Side-chain substitutions in a minibinder against a Botryosphaeriaceae helical surface

How can a small protein cover an exposed tryptophan and its aliphatic neighbours while also accommodating the polar and charged side chains around them? That problem is posed by a helical surface of the azaphilone pigments biosynthesis cluster protein L N-terminal domain-containing protein from Botryosphaeriaceae. All structures and outcomes here are computed predictions, and none comes from an assay.

Target sequence, possibly one domain of the protein: MADPIGIASGIAGLVTIAWQIVNLSHSYISDVRSADRSRARFEQELLALTSVLLQAEDACQEAESLGLVAPRPAALSANIVSESHVQLLDLRSELQKHSSRLIWPFREKERRKHVDALQRLNAIFSAFVTSNVLYVGTSSSTLCG

Starting binder: MEERKAELRKKARETHAKTKKLLADFIAKGVYSDEDVIIAGLLSLFAQFMVYIDKNTARTDSEATLDELAELYDSVSNLVNKVEALIS

A model of the two together, with the target as the first chain:
């Protein structure tokens, strides 16, 4: 199992997919200043997830650059990264199905489902980032002495 | 290959600086509406992407990866310009 490299590469893939979803979501709204509040929650959660994925990848790279043992908080396994890939690819596919319409495709039930999924992913990766910051911070403080 | 990397890194750093200034100026006007929150979030995310592109361009030895990073730069830079026009 190429766990350390697989996790970092997996997160890099998630960053790419998340950005593609951001770009697709933006193209359905002809202007960022759209008044549709039903979409604002989805967009806020998507932006938050994308940001935390960037932070998660950076956390993996930072630990490696400091020569620390491969940080493996139990909350972020290869299975979790793989499942996150499936979820984001499904979301991207659902947005792409409606690209020819150039209108927002999700009704309220679908929107709530996707917001909930994005929130769950955000919680997972935020916990990893927080845990890794403490791990790296504690290790660096001890070594700097 | 090294010339392509140097050019992309320079562009990413320039766009990062521009995006940070856009965000600072936007926040200085006040962030009140849900739309204002989204715009600030986008600008913050664009800045994060420029740092990501710079770091990953420095690390890669792959032409395919460099092509992907260049495409990502163009995609993010395009949205920076659209948001700039929107808030100007």
């Amino acid at each position: 199992m190429a766990d350390p490299i697989g996790i970092a590469s997996g997160i890099a893939g998630l960053v790419t997919i998340a950005w593609q979803i951001v770009n697709l979501s933006h193209s359905y709204i002809s202007d960022v200043r759209s008044a549709d509040r039903s979409r604002a929650r989805f967009e806020q959660e998507l932006l938050a997830l994308t940001s935390v994925l960037l932070q998660a990848e950076d956390a993996c790279q930072e630990a490696e650059s400091l020569g620390l043992v491969a940080p493996r908080p139990a909350a972020l396994s290869a299975n979790i990264v793989s499942e996150s890939h499936v979820q984001l690819l499904d979301l991207r596919s659902e947005l792409q199905k409606h690209s020819s319409r150039l209108i927002w495709p999700f009704r309220e039930k679908e929107r709530r489902k996707h917001v909930d999924a994005l929130q769950r992913l955000n919680a997972i990766f935020s916990a990893f980032v927080t845990s890794n910051v403490l791990y790296v911070g504690t290790s660096s403080s001890t070594l700097c002495g | 290959m090294e010339e392509r990397k140097a050019e992309l890194r320079k562009k990413a750093r320039e766009t990062h600086a521009k995006t940070k200034k856009l965000l600072a100026d936007f926040i200085a006007k006040g962030v009140y509406s849900d739309e204002d929150v989204i715009i600030a979030g986008l600008l913050s995310l664009f800045a994060q992407f420029m740092v990501y592109i710079d770091k990953n361009t420095a690390r890669t030895d792959s032409e395919a990866t460099l092509d992907e990073l260049a495409e990502l730069y163009d995609s993010v830079s395009n949205l920076v310009n659209k948001v700039e026009a929107l808030i100007s």

The 88-residue binder meets the target with its second and third helices. Every substitution is in the binder, and each round modifies the running best, initially the starting design.

Round 1 tries F49E/L86Y. F49 rests against target V15, W19, T50 and L54, and L86 against target V32. The variant is far inferior by the score, with no reliable binding pose. Putting a carboxylate in a largely nonpolar patch is probably costly, although the two effects cannot be separated.

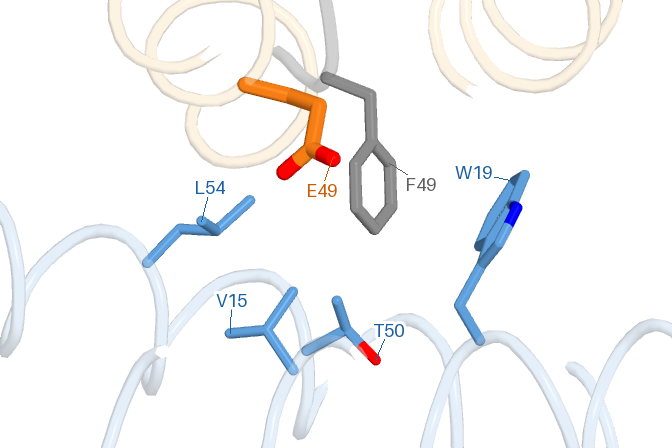
F49E near target V15, W19, T50 and L54, with the old side chain gray, the new one orange and target residues blue. Throughout, dashed lines are the polar contacts of just the one model drawn; the text follows the consensus of the predictions, so the two can differ.

Round 2 makes E35R/R59M, where E35 lies against target R33 and R59 grazes target Q61. This pair underperforms badly in silico, and its placement becomes uncertain. The new arginine might repel R33, but the methionine could also contribute.

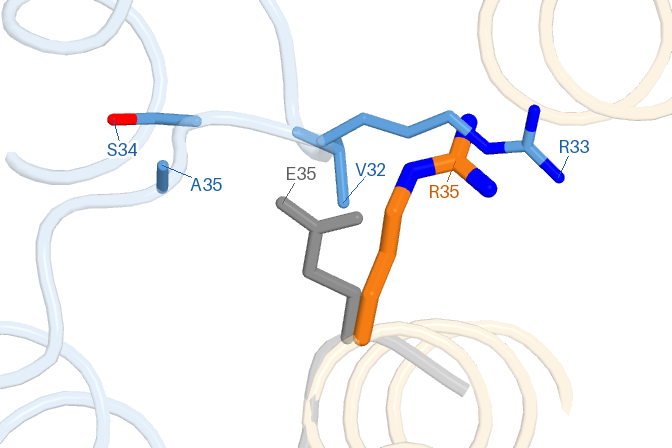
E35R overlaid on the earlier pose, with target V32, R33, S34 and A35.

In round 3, I38A/L86F replaces an isoleucine touching target E43 and Q44 and the leucine beside target V32. The result is far inferior by the score, without a dependable pose. Alanine may leave a gap, or phenylalanine may crowd the edge of the site.

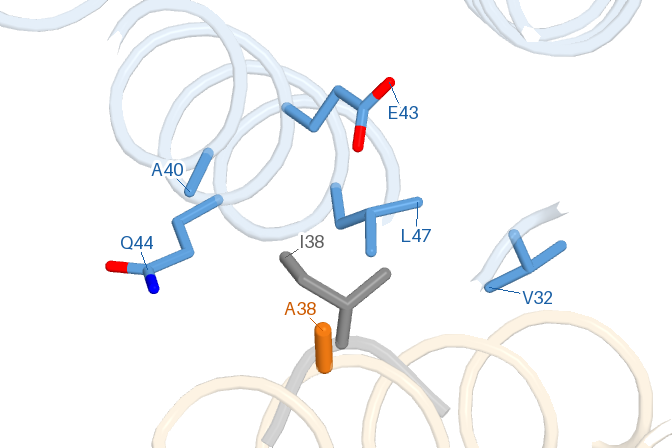
I38A overlaid on the earlier pose, with target V32, A40, E43, Q44 and L47.

Round 4, L72V/S75F, changes two neighbours of target W19: L72 packs against it and S75 hydrogen-bonds to it. The design underperforms in silico by a wide margin and cannot be placed with confidence. Shortening the leucine and exchanging a hydroxyl for a bulky ring could each disturb the fit around the tryptophan.

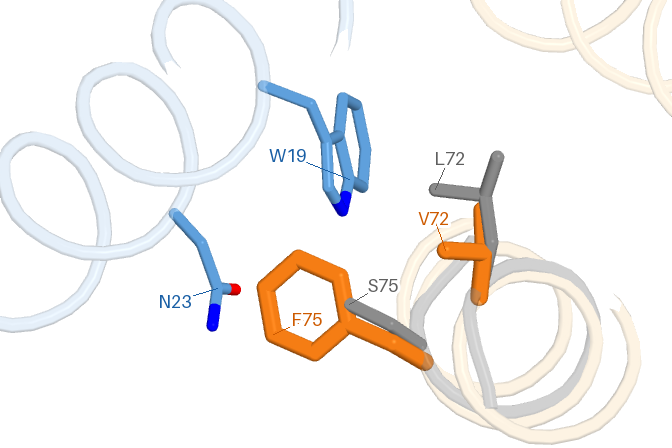
S75F and L72V overlaid on the earlier pose, with target W19 and N23.

Round 5 tests K55R, at a lysine that forms a salt bridge with target D58. Arginine is inferior by the score. It makes the same bridge, so the contacts leave the decline unexplained.

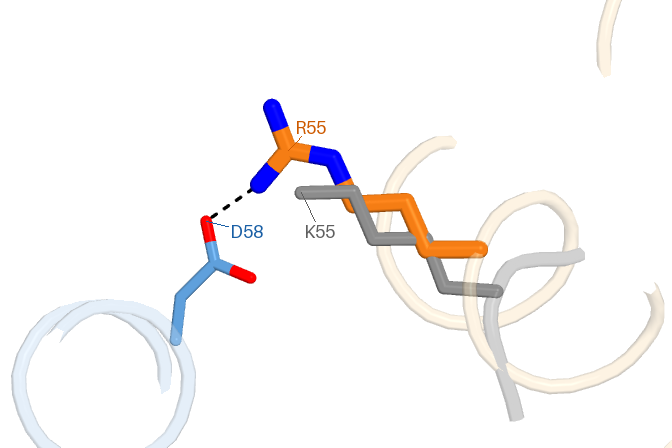
K55R beside target D58.

Round 6 applies F49V alone to the ring that contacts target V15, W19, T50 and L54. It underperforms heavily in silico, and no convincing pose emerges. Valine is nonpolar but probably too short to span these residues, suggesting that hydrophobicity alone is insufficient here.

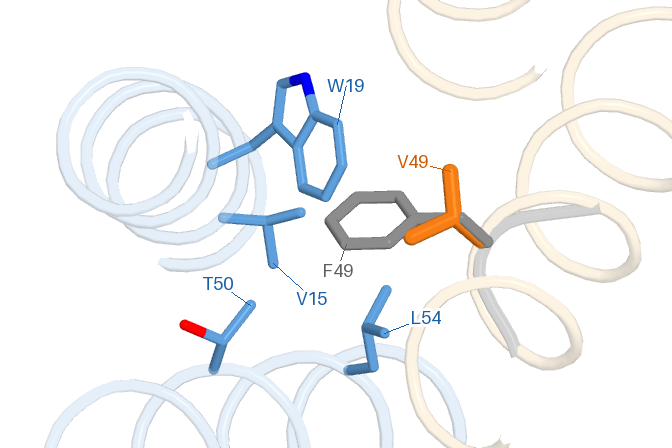
F49V overlaid on the earlier pose, with target V15, W19, T50 and L54.

Round 7 combines L45Q/L86I, at leucines touching target T50 and S51, and target V32, respectively. By the score the combination is far inferior, and its binding mode is unresolved. A polar amide may sit poorly in the middle of the interface, though either substitution could contribute.

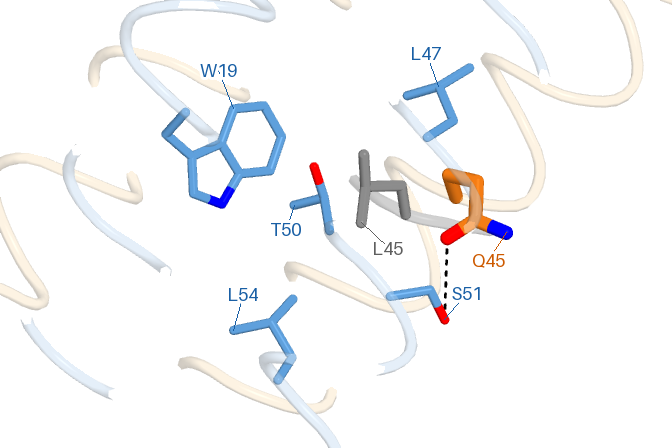
L45Q near target W19, L47, T50, S51 and L54.

Round 8 introduces N56H, where the asparagine only brushes target Q61. The variant underperforms in silico. Histidine skims target E57 and Q61 and, probably being mostly uncharged, may add bulk without a useful interaction.

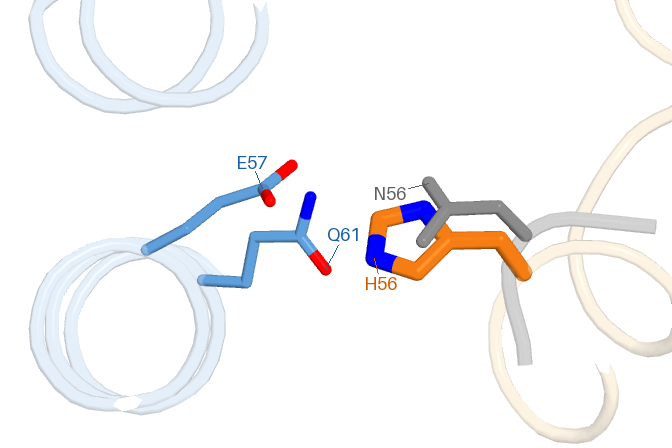
N56H near target E57 and Q61.

Round 9 replaces the same asparagine, lightly touching target Q61, through N56R. This design is superior by the score and becomes the running best. R56 forms a salt bridge with target E57, and binder R59 now settles against Q61. Arginine plausibly offers the reach and steady positive charge that asparagine and histidine lack.

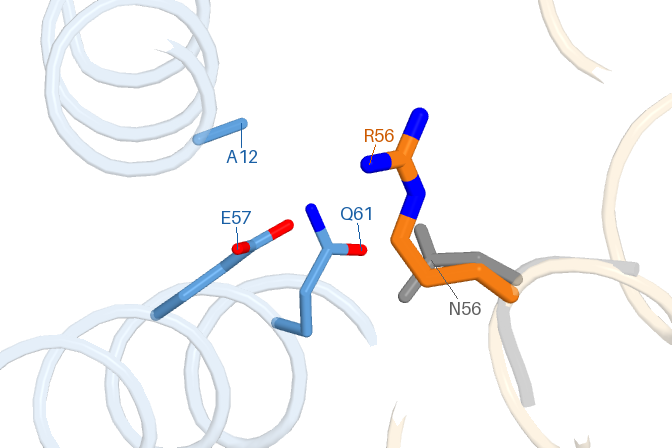
N56R with target A12, E57 and Q61.

Round 10 makes R56V/L86F on that background, where R56 pairs with target E57 and L86 now just reaches target I29. The pair underperforms sharply in silico, leaving no trustworthy pose. Valine cannot make the salt bridge, but the phenylalanine may share responsibility.

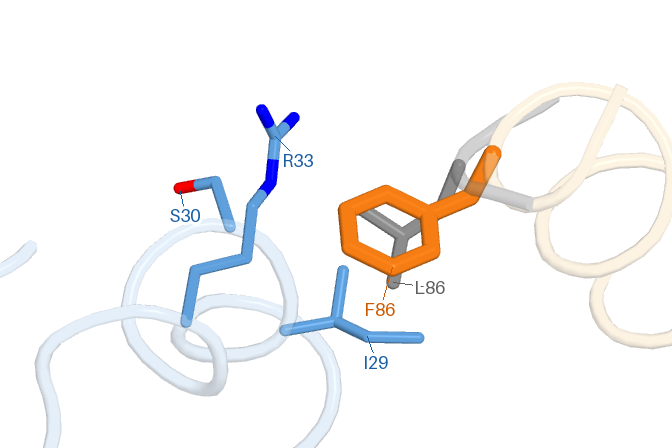
L86F near target I29, S30 and R33.

In round 11, Q48M/F49W alters the glutamine that hydrogen-bonds to target S51 and the ring against target V15, W19, T50 and L54. The outcome is far inferior by the score, with an uncertain pose. Methionine gives up the amide, and tryptophan may overfill a space that suits phenylalanine; neither effect is isolated.

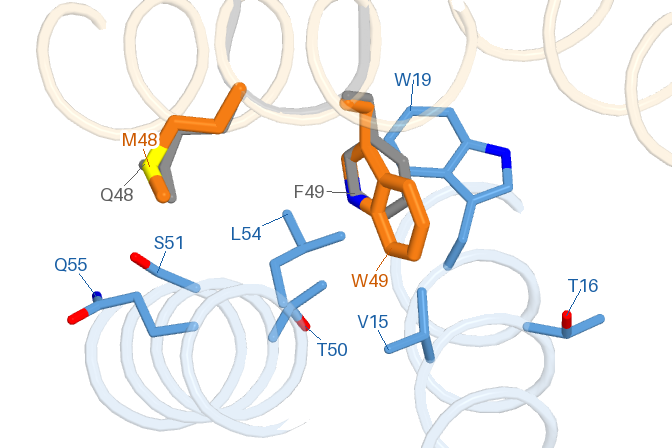
Q48M and F49W overlaid on the earlier pose, with target V15, T16, W19, T50, S51, L54 and Q55.

Round 12 tries F46W, at another ring lying against target W19. It underperforms greatly in silico. W46 scarcely meets W19, and although binder V83 gains contact with target I29, F49 loses target V15 and S75 loses its hydrogen bond to W19. The larger ring seems to shift the helices and loosen neighbouring contacts.

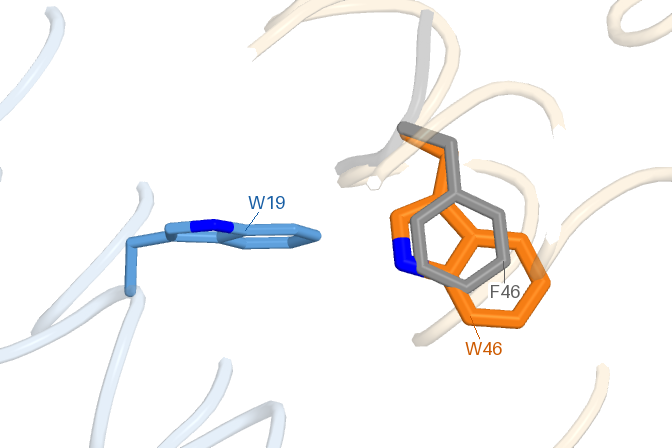
F46W beside target W19.

Round 13 tests L86I alone, at the leucine in slight contact with target I29. The variant is inferior by the score. I86 packs against target V32 and R33, so added contact does not guarantee better predicted binding, and the cause of the decline is unclear.

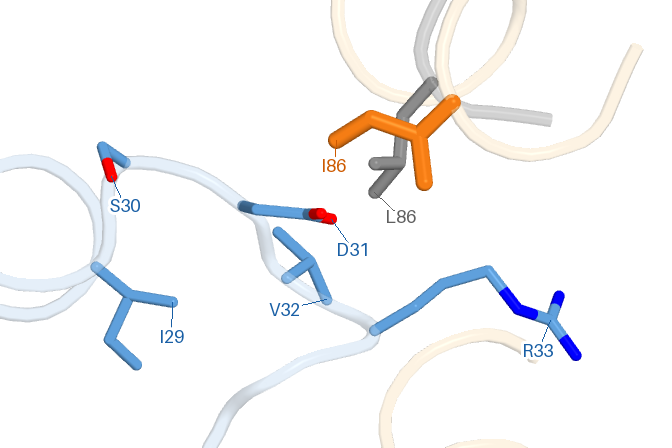
L86I with target I29, S30, D31, V32 and R33.

Round 14 makes F26Y/I27E in the binder's first helix, where neither residue has a lasting target contact. The pair outperforms the running best in silico and takes its place, with N56R retained. The new residues also stay clear of the target, and binder D34 loses its salt bridge with target R37. These contacts do not explain the gain. Greater polarity may suit this part of the binder's fold, but neither substitution can be credited alone.

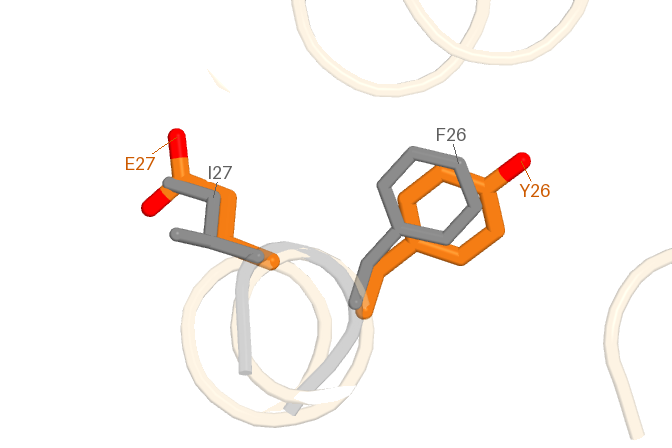
F26Y and I27E, with no target residue close enough to be drawn.

Round 15 applies S75V to the serine that both touches and hydrogen-bonds to target W19. Valine is far inferior by the score. It still touches W19, but the hydrogen bond is gone and binder Y52 loses contact with target V15. A small hydroxyl probably suits the indole NH here, consistent with the loss in round 4, where S75F was one of the substitutions.

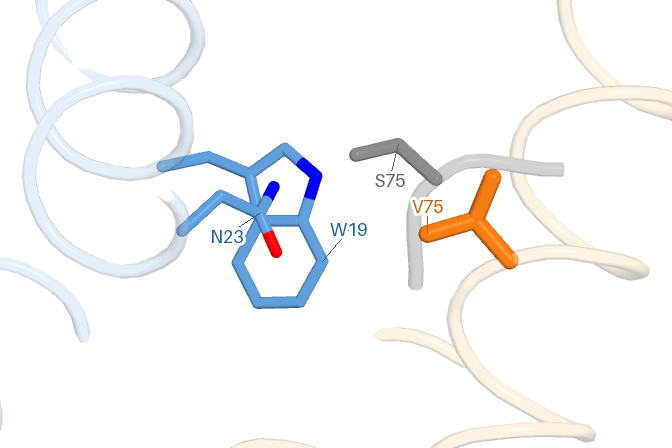
S75V with target W19 and N23.

Round 16 pairs E84D/L86V. E84 makes no persistent target contact, while L86 rests on target I29. The variant is about level by the score, and the running best stays. D84 remains out of contact and V86 still meets I29, which may explain why little changes.

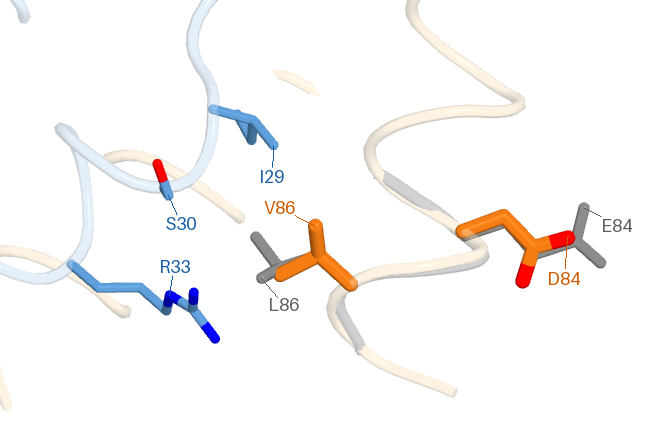
L86V and E84D, with target I29, S30 and R33.

The best design overall carries F26Y/I27E/N56R. It is far superior to the start by the score and has a confidently predicted interface.

Final binder: MEERKAELRKKARETHAKTKKLLADYEAKGVYSDEDVIIAGLLSLFAQFMVYIDKRTARTDSEATLDELAELYDSVSNLVNKVEALIS

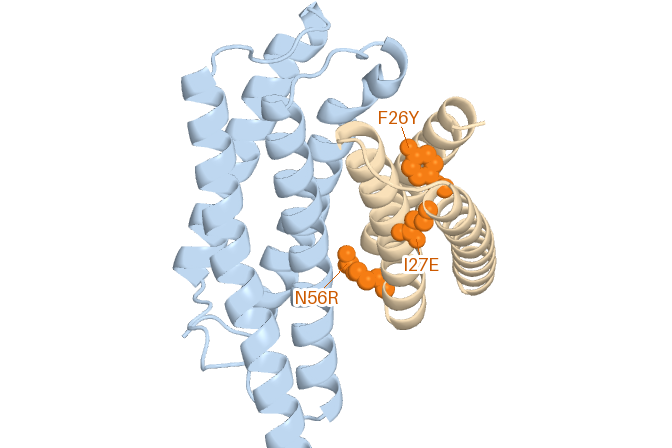
The final complex, with the target pale blue, the binder pale orange and side chains that differ from the start as orange spheres.

The predictions favor a close fit around target W19, supplied by binder F46, F49, L72, V76 and L79, with S75 adding a hydrogen bond. Single substitutions argue for keeping phenylalanine at binder positions 46 and 49 and serine at 75. Binder I38, L42, L45 and Y52 extend the packing, and Q48 hydrogen-bonds to target S51, though their individual contributions are untested.

At the target's acidic edge, the predictions favor binder K55 opposite D58 and arginine at 56 near E57, although that second salt bridge is not among the final model's steady contacts. Away from the interface, they favor the more polar Y26/E27 pair. Binder position 86 accepts leucine, or valine alongside E84D, while isoleucine fares worse. Above all, they argue against shrinking F49, enlarging F46 or removing the hydroxyl of S75.